Tuning a helical minibinder against a DUF2383 protein

The starting design was a 65-residue minibinder that laid two helices and their connecting loop across a mostly helical face of its target, a DUF2383 domain-containing protein from Oceanicaulis. Every structure and outcome here is a computed prediction, with no measured affinity behind it.

Target sequence: MEVLMGHQTAQSLNNIIPILIDSRRGYEMAADLCDDDYVHKAKFLKKIAERAAITAEFQAHVRLQGEEPKEKGGPLGKLHRMLTGMSKNFGSEEKTALKAIDDGEAFLQQACETELEKDDVDSVGRNLLKQALSSAKSGESYAEAEAEAEAES

Starting binder: MSRDEKVLHLAVDFAREMAPYAYPDNPELEEEVDELIRMIEAGASVDEIRAYRKRVVEKHEALAQ

Folding the sequences together gives this model.
Amino acid sequence: MEVLMGHQTAQSLNNIIPILIDSRRGYEMAADLCDDDYVHKAKFLKKIAERAAITAEFQAHVRLQGEEPKEKGGPLGKLHRMLTGMSKNFGSEEKTALKAIDDGEAFLQQACETELEKDDVDSVGRNLLKQALSSAKSGESYAEAEAEAEAES
Amino acid sequence: MSRDEKVLHLAVDFAREMAPYAYPDNPELEEEVDELIRMIEAGASVDEIRAYRKRVVEKHEALAQ
């Protein structure tokens, strides 16, 4: 019984870890593009550190359950990294990066909510999912503000 | 917008559309992403990228039903 709950907890956390990794990488791309905007860059750097810490806690708890944590982003990560390289050569790379962040934060929120609906995650796992969810909610609005500014230009 | 900017936006939209099918992993989608990257690097047209995106999205939506 406890072995089954530990496995289910690890599985739920492993469903989220690749999303957290890709989200962190999206913020890394955005931070690279904001050298002249210290306010936005500071926010992105804070989010990068926050996501790295949350990811490490997820991975540690998966290991405590005796399971192997995911350590790589999902299949879309290669695409995001290629887009980061290309966007440095274009004048609208900030808009592209911010849209990817907003899309990724919305998906992370939805994925955490899905896992929280399950009854088979232990209390530590549930608290970790709530931390990731709270982090995703705090970051979701960046591209809407920038997209509105771009549309008015 | 330049063609390259249009391709970037199409690829970002593709990533958003495929997120429900991509996680925690999807080896078939990983291969399709690799092909998309190759198409972009080889200079495929906006129309070719748009058509490829449509085929991949429709495939995975159909498989999920």

On the binder's first helix, Leu8 and Ala11 rested against target Leu83, and Phe14 against target Leu79. In the loop, binder Tyr23 made a hydrogen bond to target Asp22, while binder Asp25 formed a salt bridge with target Lys70. The second helix ran along the target's Pro75, Lys78, Leu79 and Met82. Each mutant was made from the best binder so far, called the parent sequence, and the target's sequence never changed.

The first mutant had tyrosine in place of Val12, aspartate in place of Leu36 and methionine in place of Ile40, and it ranked worse. Position 12 switched from target Lys99 to Leu83, Asp36 only grazed target Leu79, and position 40 lost target Met86. A charge beside a hydrophobic leucine may have been costly, though any of the substitutions could have contributed.

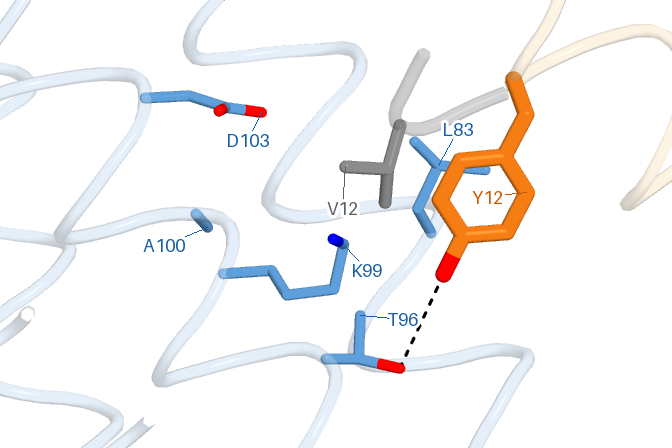
Tyrosine (orange) in place of Val12 (gray), with target residues including Leu83, Lys99 and Asp103 in blue. These views use one predicted model apiece and draw its polar contacts as dashes; the text counts only contacts that most of the models share.

Lysine in place of Glu5 was predicted to improve binding. Both side chains lay against target Phe90 from the start of the first helix, so the contacts offered no clear explanation. A positive charge may simply have suited the nearby target Glu94 better than a negative one. Lys5 entered the parent sequence.

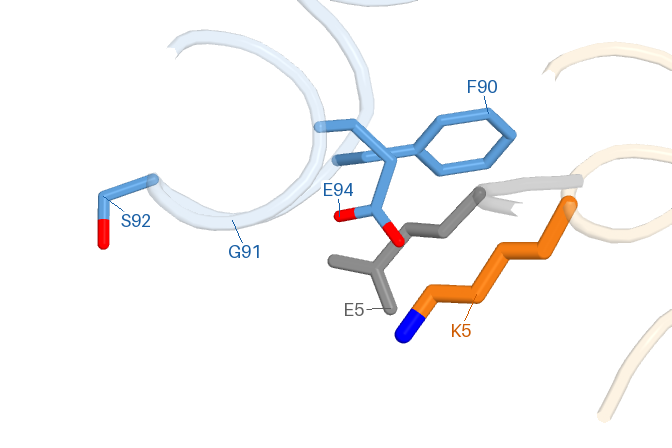
Lysine in place of Glu5, near target Phe90 and Glu94.

With phenylalanine in place of both Leu8 and His9, the modelled interface improved. Phe8 kept the leucine's contacts with target Leu83, Met86, Phe90 and Glu94 and added Ser87. Where His9 had only brushed target Glu94, Phe9 lay along Glu93, Glu94 and Ala97, and binder Lys5 gained a salt bridge to Glu94. The broad rings plausibly filled this end of the site more fully. Both were carried forward.

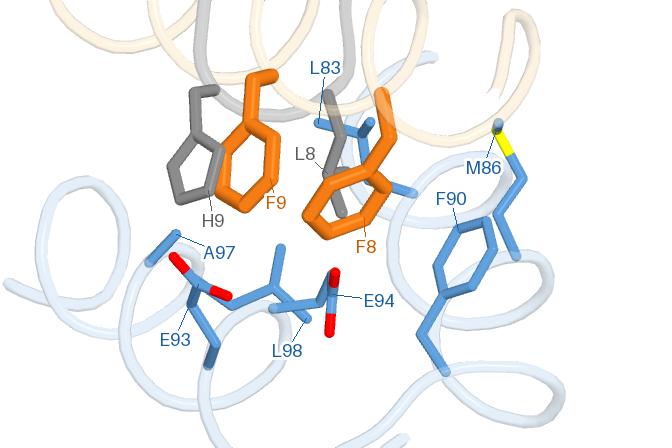
Phenylalanines in place of Leu8 and His9, with target Leu83, Met86, Phe90, Glu94 and Ala97.

Leucine in place of Phe8, together with valine in place of Ile37, ranked far worse. Leu8 gave up target Ser87 and Glu94, the salt bridge from binder Lys5 disappeared, and the shorter Val37 no longer reached target Leu79. Trimming hydrophobic side chains on both helices at once probably loosened the fit.

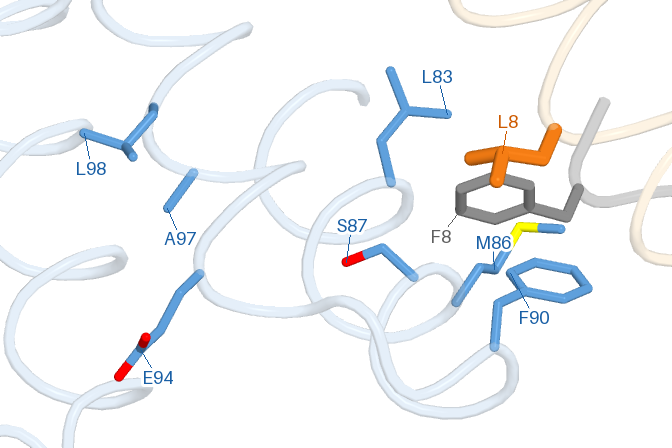
Leucine in place of Phe8, with target Leu83, Ser87, Phe90 and Glu94.

Phenylalanine in place of Leu29, early in the second helix, was predicted to impair binding. The ring met target Pro75 and Leu76 just as leucine had, but binder Ala22 lost Pro75, and binder Leu36 and Ile37 lost target Leu79. The extra bulk may have nudged other residues out of position.

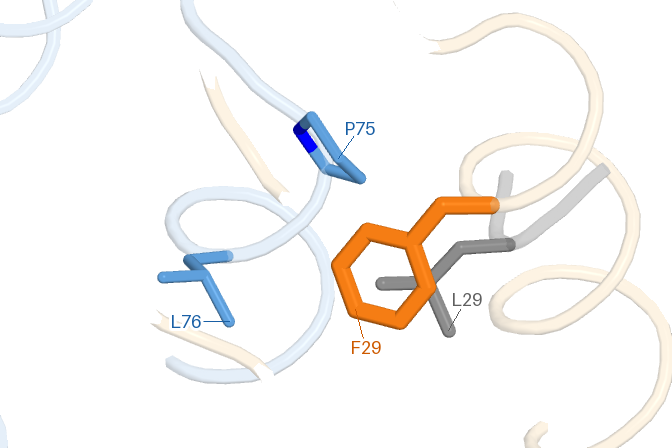
Phenylalanine in place of Leu29, beside target Pro75 and Leu76.

Asparagine in place of Phe9 left the ranking about the same. It made no lasting contact where the ring had covered target Glu93, Glu94 and Ala97, and binder Lys5 lost its salt bridge. New contacts elsewhere, such as binder Val7 with target Met86, may have compensated. Still, the result suggested that Phe8 was the more important of the neighbouring rings. The parent sequence kept Phe9.

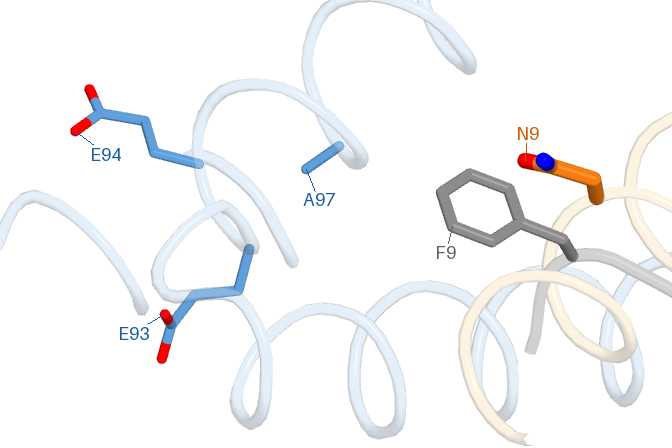
Asparagine in place of Phe9, with target Glu93, Glu94 and Ala97.

In the loop, histidine in place of Tyr23 made little difference to predicted binding. Tyrosine had nestled against the target's Pro18, Ile19 and Phe107 and hydrogen-bonded to its Asp22, whereas histidine merely skimmed target Pro75. The contacts did not explain why that loss cost so little.

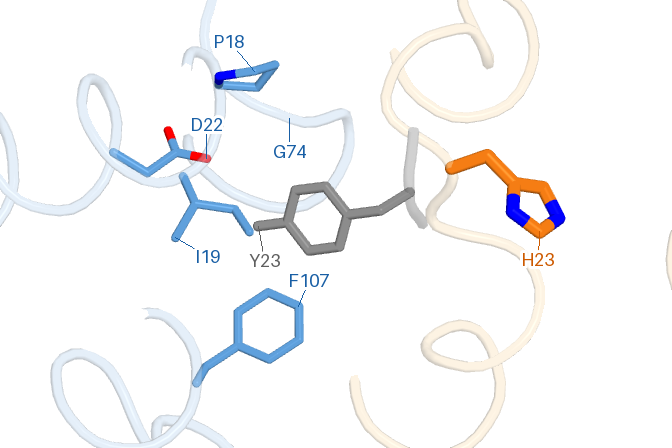
Histidine in place of Tyr23, with target Pro18, Ile19, Asp22 and Phe107.

A mutant with asparagine in place of Tyr23 also ranked about level with the parent sequence. The small amide found no regular partner on the target, and the other contacts held. Apparently neither the ring nor its hydrogen bond was essential, though Tyr23 stayed.

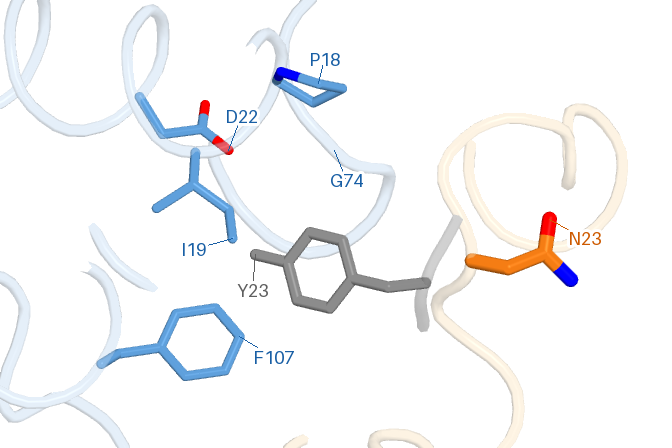
Asparagine in place of Tyr23, with target Pro18, Ile19, Asp22 and Phe107.

Combining tyrosine in place of Phe8, lysine in place of Arg16 and asparagine in place of Tyr23 made the modelled interface deteriorate. Tyr8 lost target Ser87 and Glu94, and neither Lys16 nor Asn23 held onto the target. Since Asn23 had been tolerated alone and Arg16 had hardly reached target Ile101, suspicion fell on position 8, where an added hydroxyl might fit poorly among largely nonpolar neighbours.

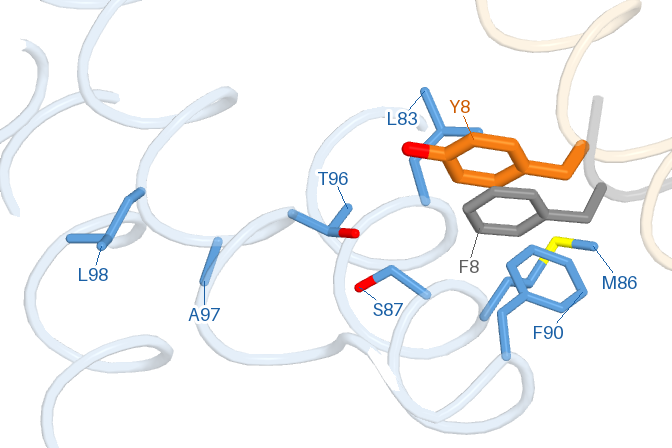
Tyrosine in place of Phe8, with target Leu83, Met86, Ser87 and Phe90.

Leucine in place of Tyr23 left predicted binding essentially unchanged. It could not hydrogen-bond to target Asp22 and kept only a glancing contact with target Phe107. An aliphatic side chain thus did about as well here as the polar ones, and the parent sequence stood.

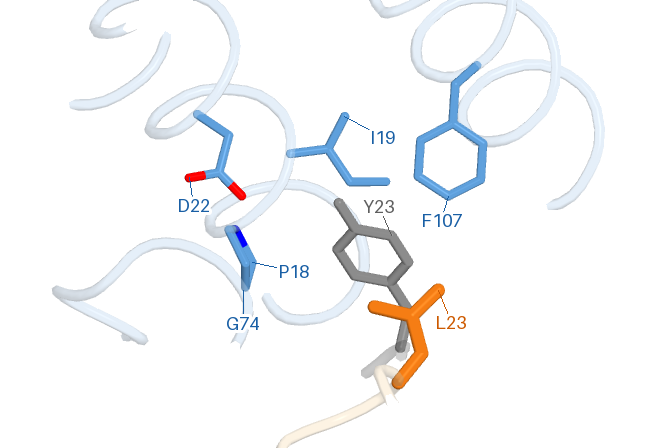
Leucine in place of Tyr23, with target Ile19, Asp22 and Phe107.

The next mutant carried alanine in place of Phe8, proline in place of Tyr23 and alanine in place of Glu30, and it ranked far worse. It could not be placed reliably on the target, so its contacts were unknown. Removing the ring beside target Leu83 and Phe90 was a plausible cause, but proline could also have distorted the loop, and Glu30 had been resting on target Pro75.

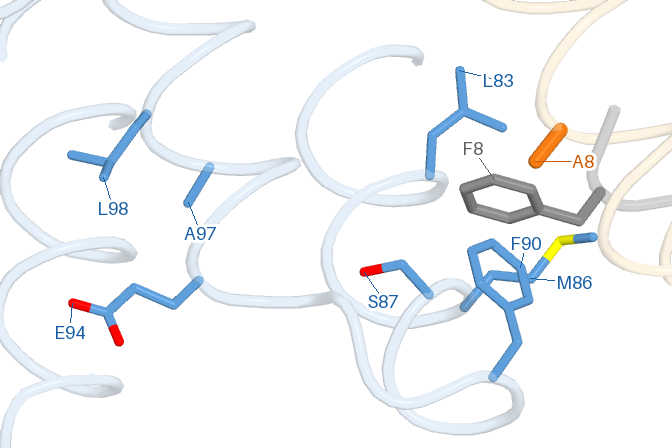
Alanine in place of Phe8, with target Leu83, Met86 and Phe90.

Isoleucine in place of Phe8, tyrosine in place of Arg16 and serine in place of Asp25 were together predicted to impair binding severely. Ile8 kept target Leu83 and Met86 and picked up Thr96, but lost Ser87, Phe90 and Glu94. Ser25 gave up the salt bridge to target Lys70. A new contact between binder Tyr16 and target Asp103 evidently did not make up for the rest.

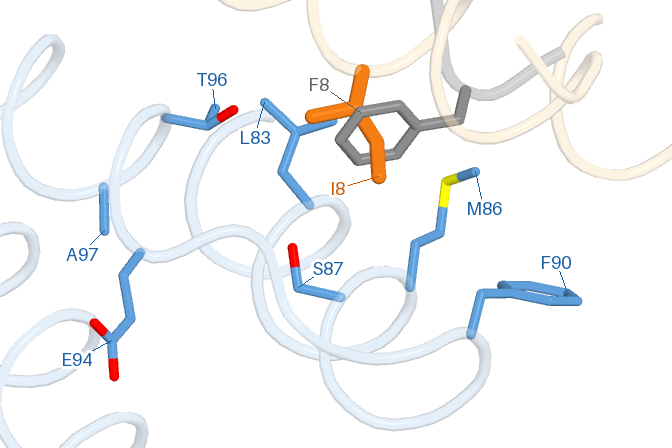
Isoleucine in place of Phe8, with target Leu83, Met86, Phe90 and Thr96.

With proline in place of Ala15, aspartate in place of Ala22 and alanine in place of Val33, the modelled interface deteriorated sharply. Pro15 touched target Leu79 and His80 more fully than alanine had, but proline lacks the backbone hydrogen that a helix relies on and may have bent this one. The new aspartate lost target Pro75 and set a charge against Leu76, while Ala33 fell short of target Leu79.

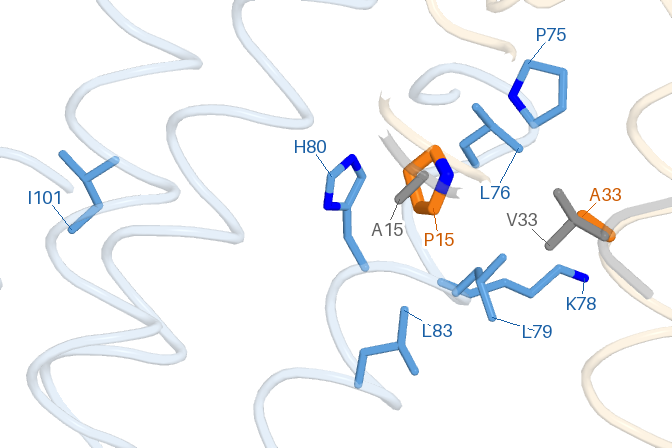
Proline in place of Ala15 and alanine in place of Val33, with target Pro75, Leu76, Leu79 and His80.

Serine in place of Ala15 and isoleucine in place of Val33 produced no real change in rank. Serine turned a faint contact with target His80 into a hydrogen bond, and position 33 moved from target Leu79 to Pro75 and Leu76. Meanwhile, binder Lys5 lost its salt bridge. Gains and losses may have cancelled, and the mutant was set aside.

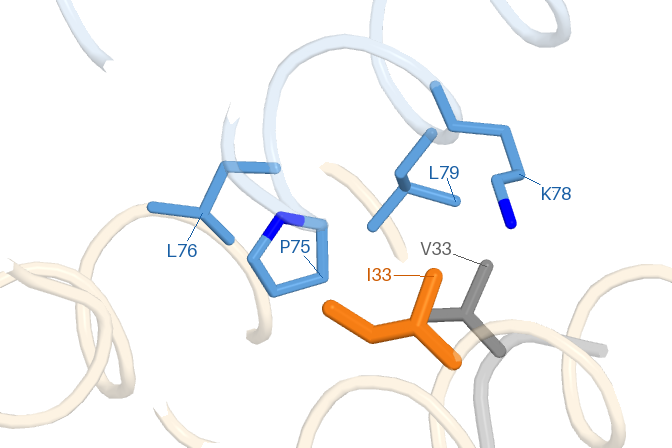
Isoleucine in place of Val33, with target Pro75, Leu76 and Leu79.

A mutant with glycine in place of Ala22, tyrosine in place of Val33 and leucine in place of Ile40 ranked far worse. No dependable binding position emerged from the prediction. Glycine tends to loosen a helix and removed the methyl group facing target Pro75 and Leu76, while tyrosine may have been too large beside target Leu79. Neither idea could be separated from the change next to target Met82.

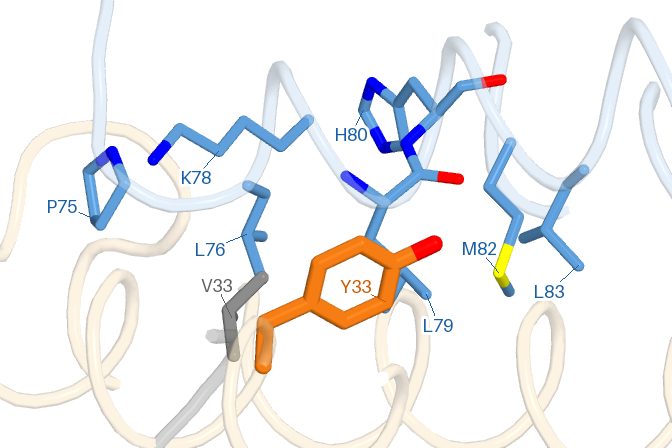
Tyrosine in place of Val33, overlaid on the parent's pose, with target Pro75, Leu76, Lys78 and Leu79.

Tryptophan in place of Phe14, paired with phenylalanine in place of Met18, was predicted to impair binding. Trp14 leaned on target Leu79 as before, and position 18 remained at the fringe of target Leu76. The bulkier side chains gained no new partners, and the contacts did not reveal why they did worse.

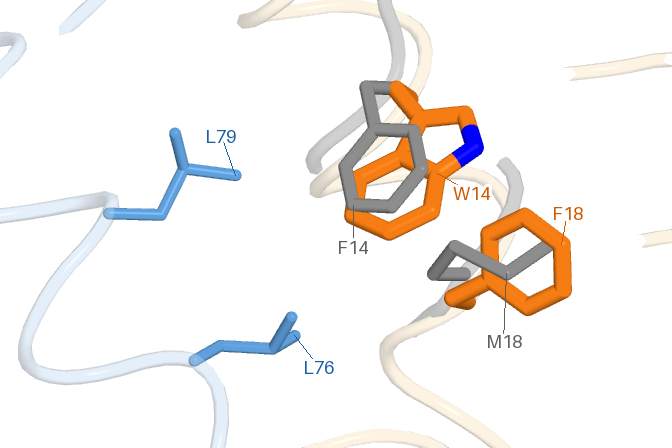
Tryptophan in place of Phe14 and phenylalanine in place of Met18, with target Leu76 and Leu79.

When the second helix received glycine in place of Leu29 and glutamine in place of both Asp34 and Ile37, the modelled interface deteriorated. Gly29 let go of target Pro75 and Leu76. Gln34 traded a salt bridge with target Lys78 for contact with Pro75, and Gln37 lost target Leu79. The helix probably suffered from shedding hydrophobic surface and a complementary charge together.

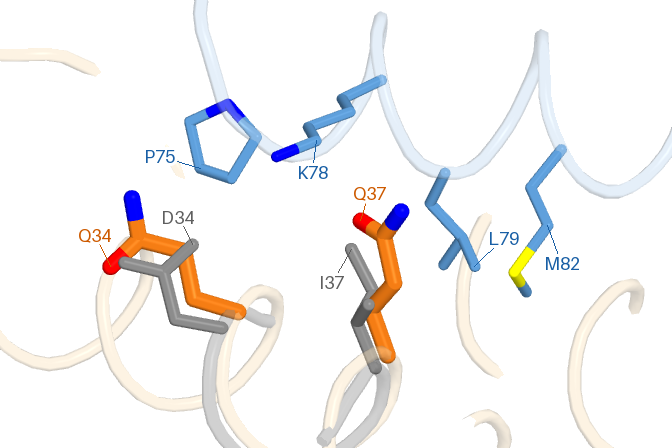
Glutamines in place of Asp34 and Ile37, with the parent overlaid on the mutant's pose beside target Pro75, Lys78, Leu79 and Met82.

Isoleucine in place of both Ala19 and Val33, along with lysine in place of Glu41, ranked better. Binder Ile19 reached target Phe107, where alanine had only grazed Leu76. Ile33 kept target Leu79 while adding Pro75 and Leu76. Lys41 came just within reach of target Met82, and binder Glu30 gained a salt bridge to target Lys78. Fuller hydrophobic packing was a likely reason, but no substitution was tested alone, and Ile33 had brought no gain alongside Ser15. All three joined the parent sequence.

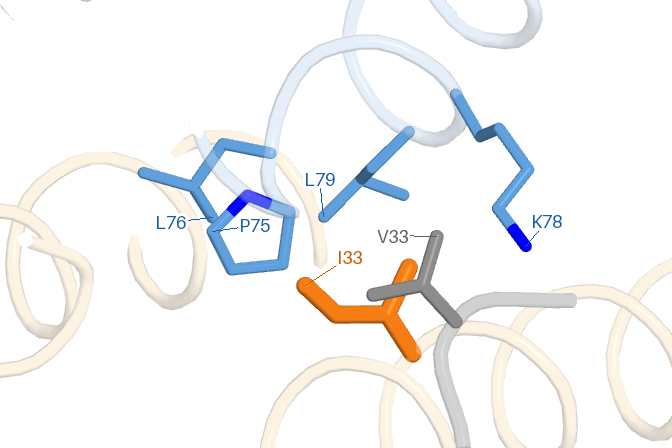
Isoleucine in place of Val33, with target Pro75, Leu76, Lys78 and Leu79.

Phenylalanine in place of both Ala11 and Leu36 was predicted to impair binding greatly. Phe11 spread beyond target Leu83 to Leu79, Met82 and Met86, but Phe36 lost hold of Leu79. Binder Phe8 and Phe9 both parted from target Glu94, and Phe9 from Ala97 too. A ring at position 11 may have wedged the first helix out of its seat even while making more contacts of its own.

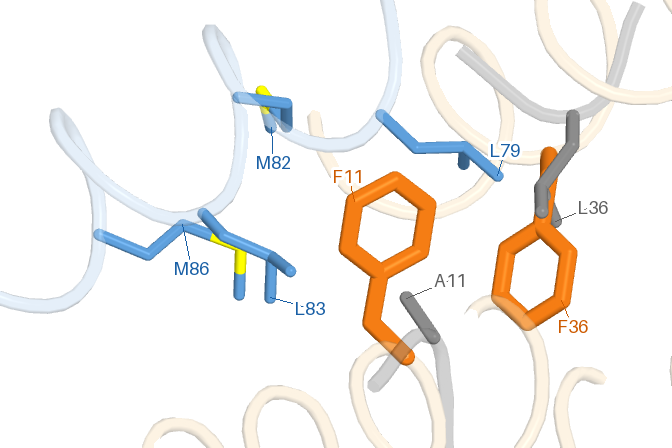
Phenylalanines in place of Ala11 and Leu36, with target Leu79, Met82, Leu83 and Met86.

The best design overall carried Lys5, Phe8, Phe9, Ile19, Ile33 and Lys41 as its substitutions. It ranked far better than the starting design, and its interface was predicted with confidence.

Final binder: MSRDKKVFFLAVDFAREMIPYAYPDNPELEEEIDELIRMIKAGASVDEIRAYRKRVVEKHEALAQ

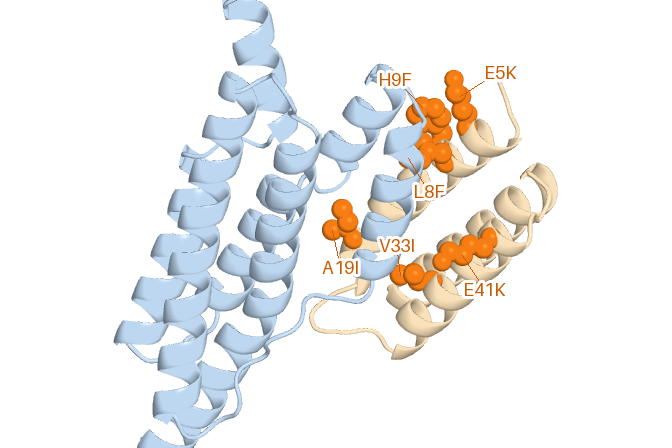
The final complex, with the target in pale blue, the binder in pale orange and the substituted side chains as orange spheres.

For this target, the predictions favored two helices with closely fitted hydrophobic side chains. The strongest case was for phenylalanine at binder position 8, against target Leu83, Met86, Ser87, Phe90 and Glu94. Every mutant that replaced it ranked worse, although each carried other substitutions too. Lysine was preferred to glutamate at position 5, the only gain traced to a single substitution. Isoleucines at binder positions 19 and 33, facing target Phe107 and the Pro75, Leu76 and Leu79 patch respectively, were favored in combination with Lys41.

The best model also kept binder Phe14, Leu36 and Ile37 around target Leu79, leucine at position 29, and small alanines at 11, 15 and 22. Its Asp25 paired with target Lys70, and its Glu30 and Asp34 with target Lys78. Binder positions 9 and 23 were more forgiving than their contacts suggested. The predictions argued against phenylalanine at 29 and, on the weaker evidence of combined substitutions, against added aromatic bulk at 11, 14, 18, 33 and 36, proline or glycine at helical contact positions, and polar replacements for the side chains covering target Leu79 from the second helix.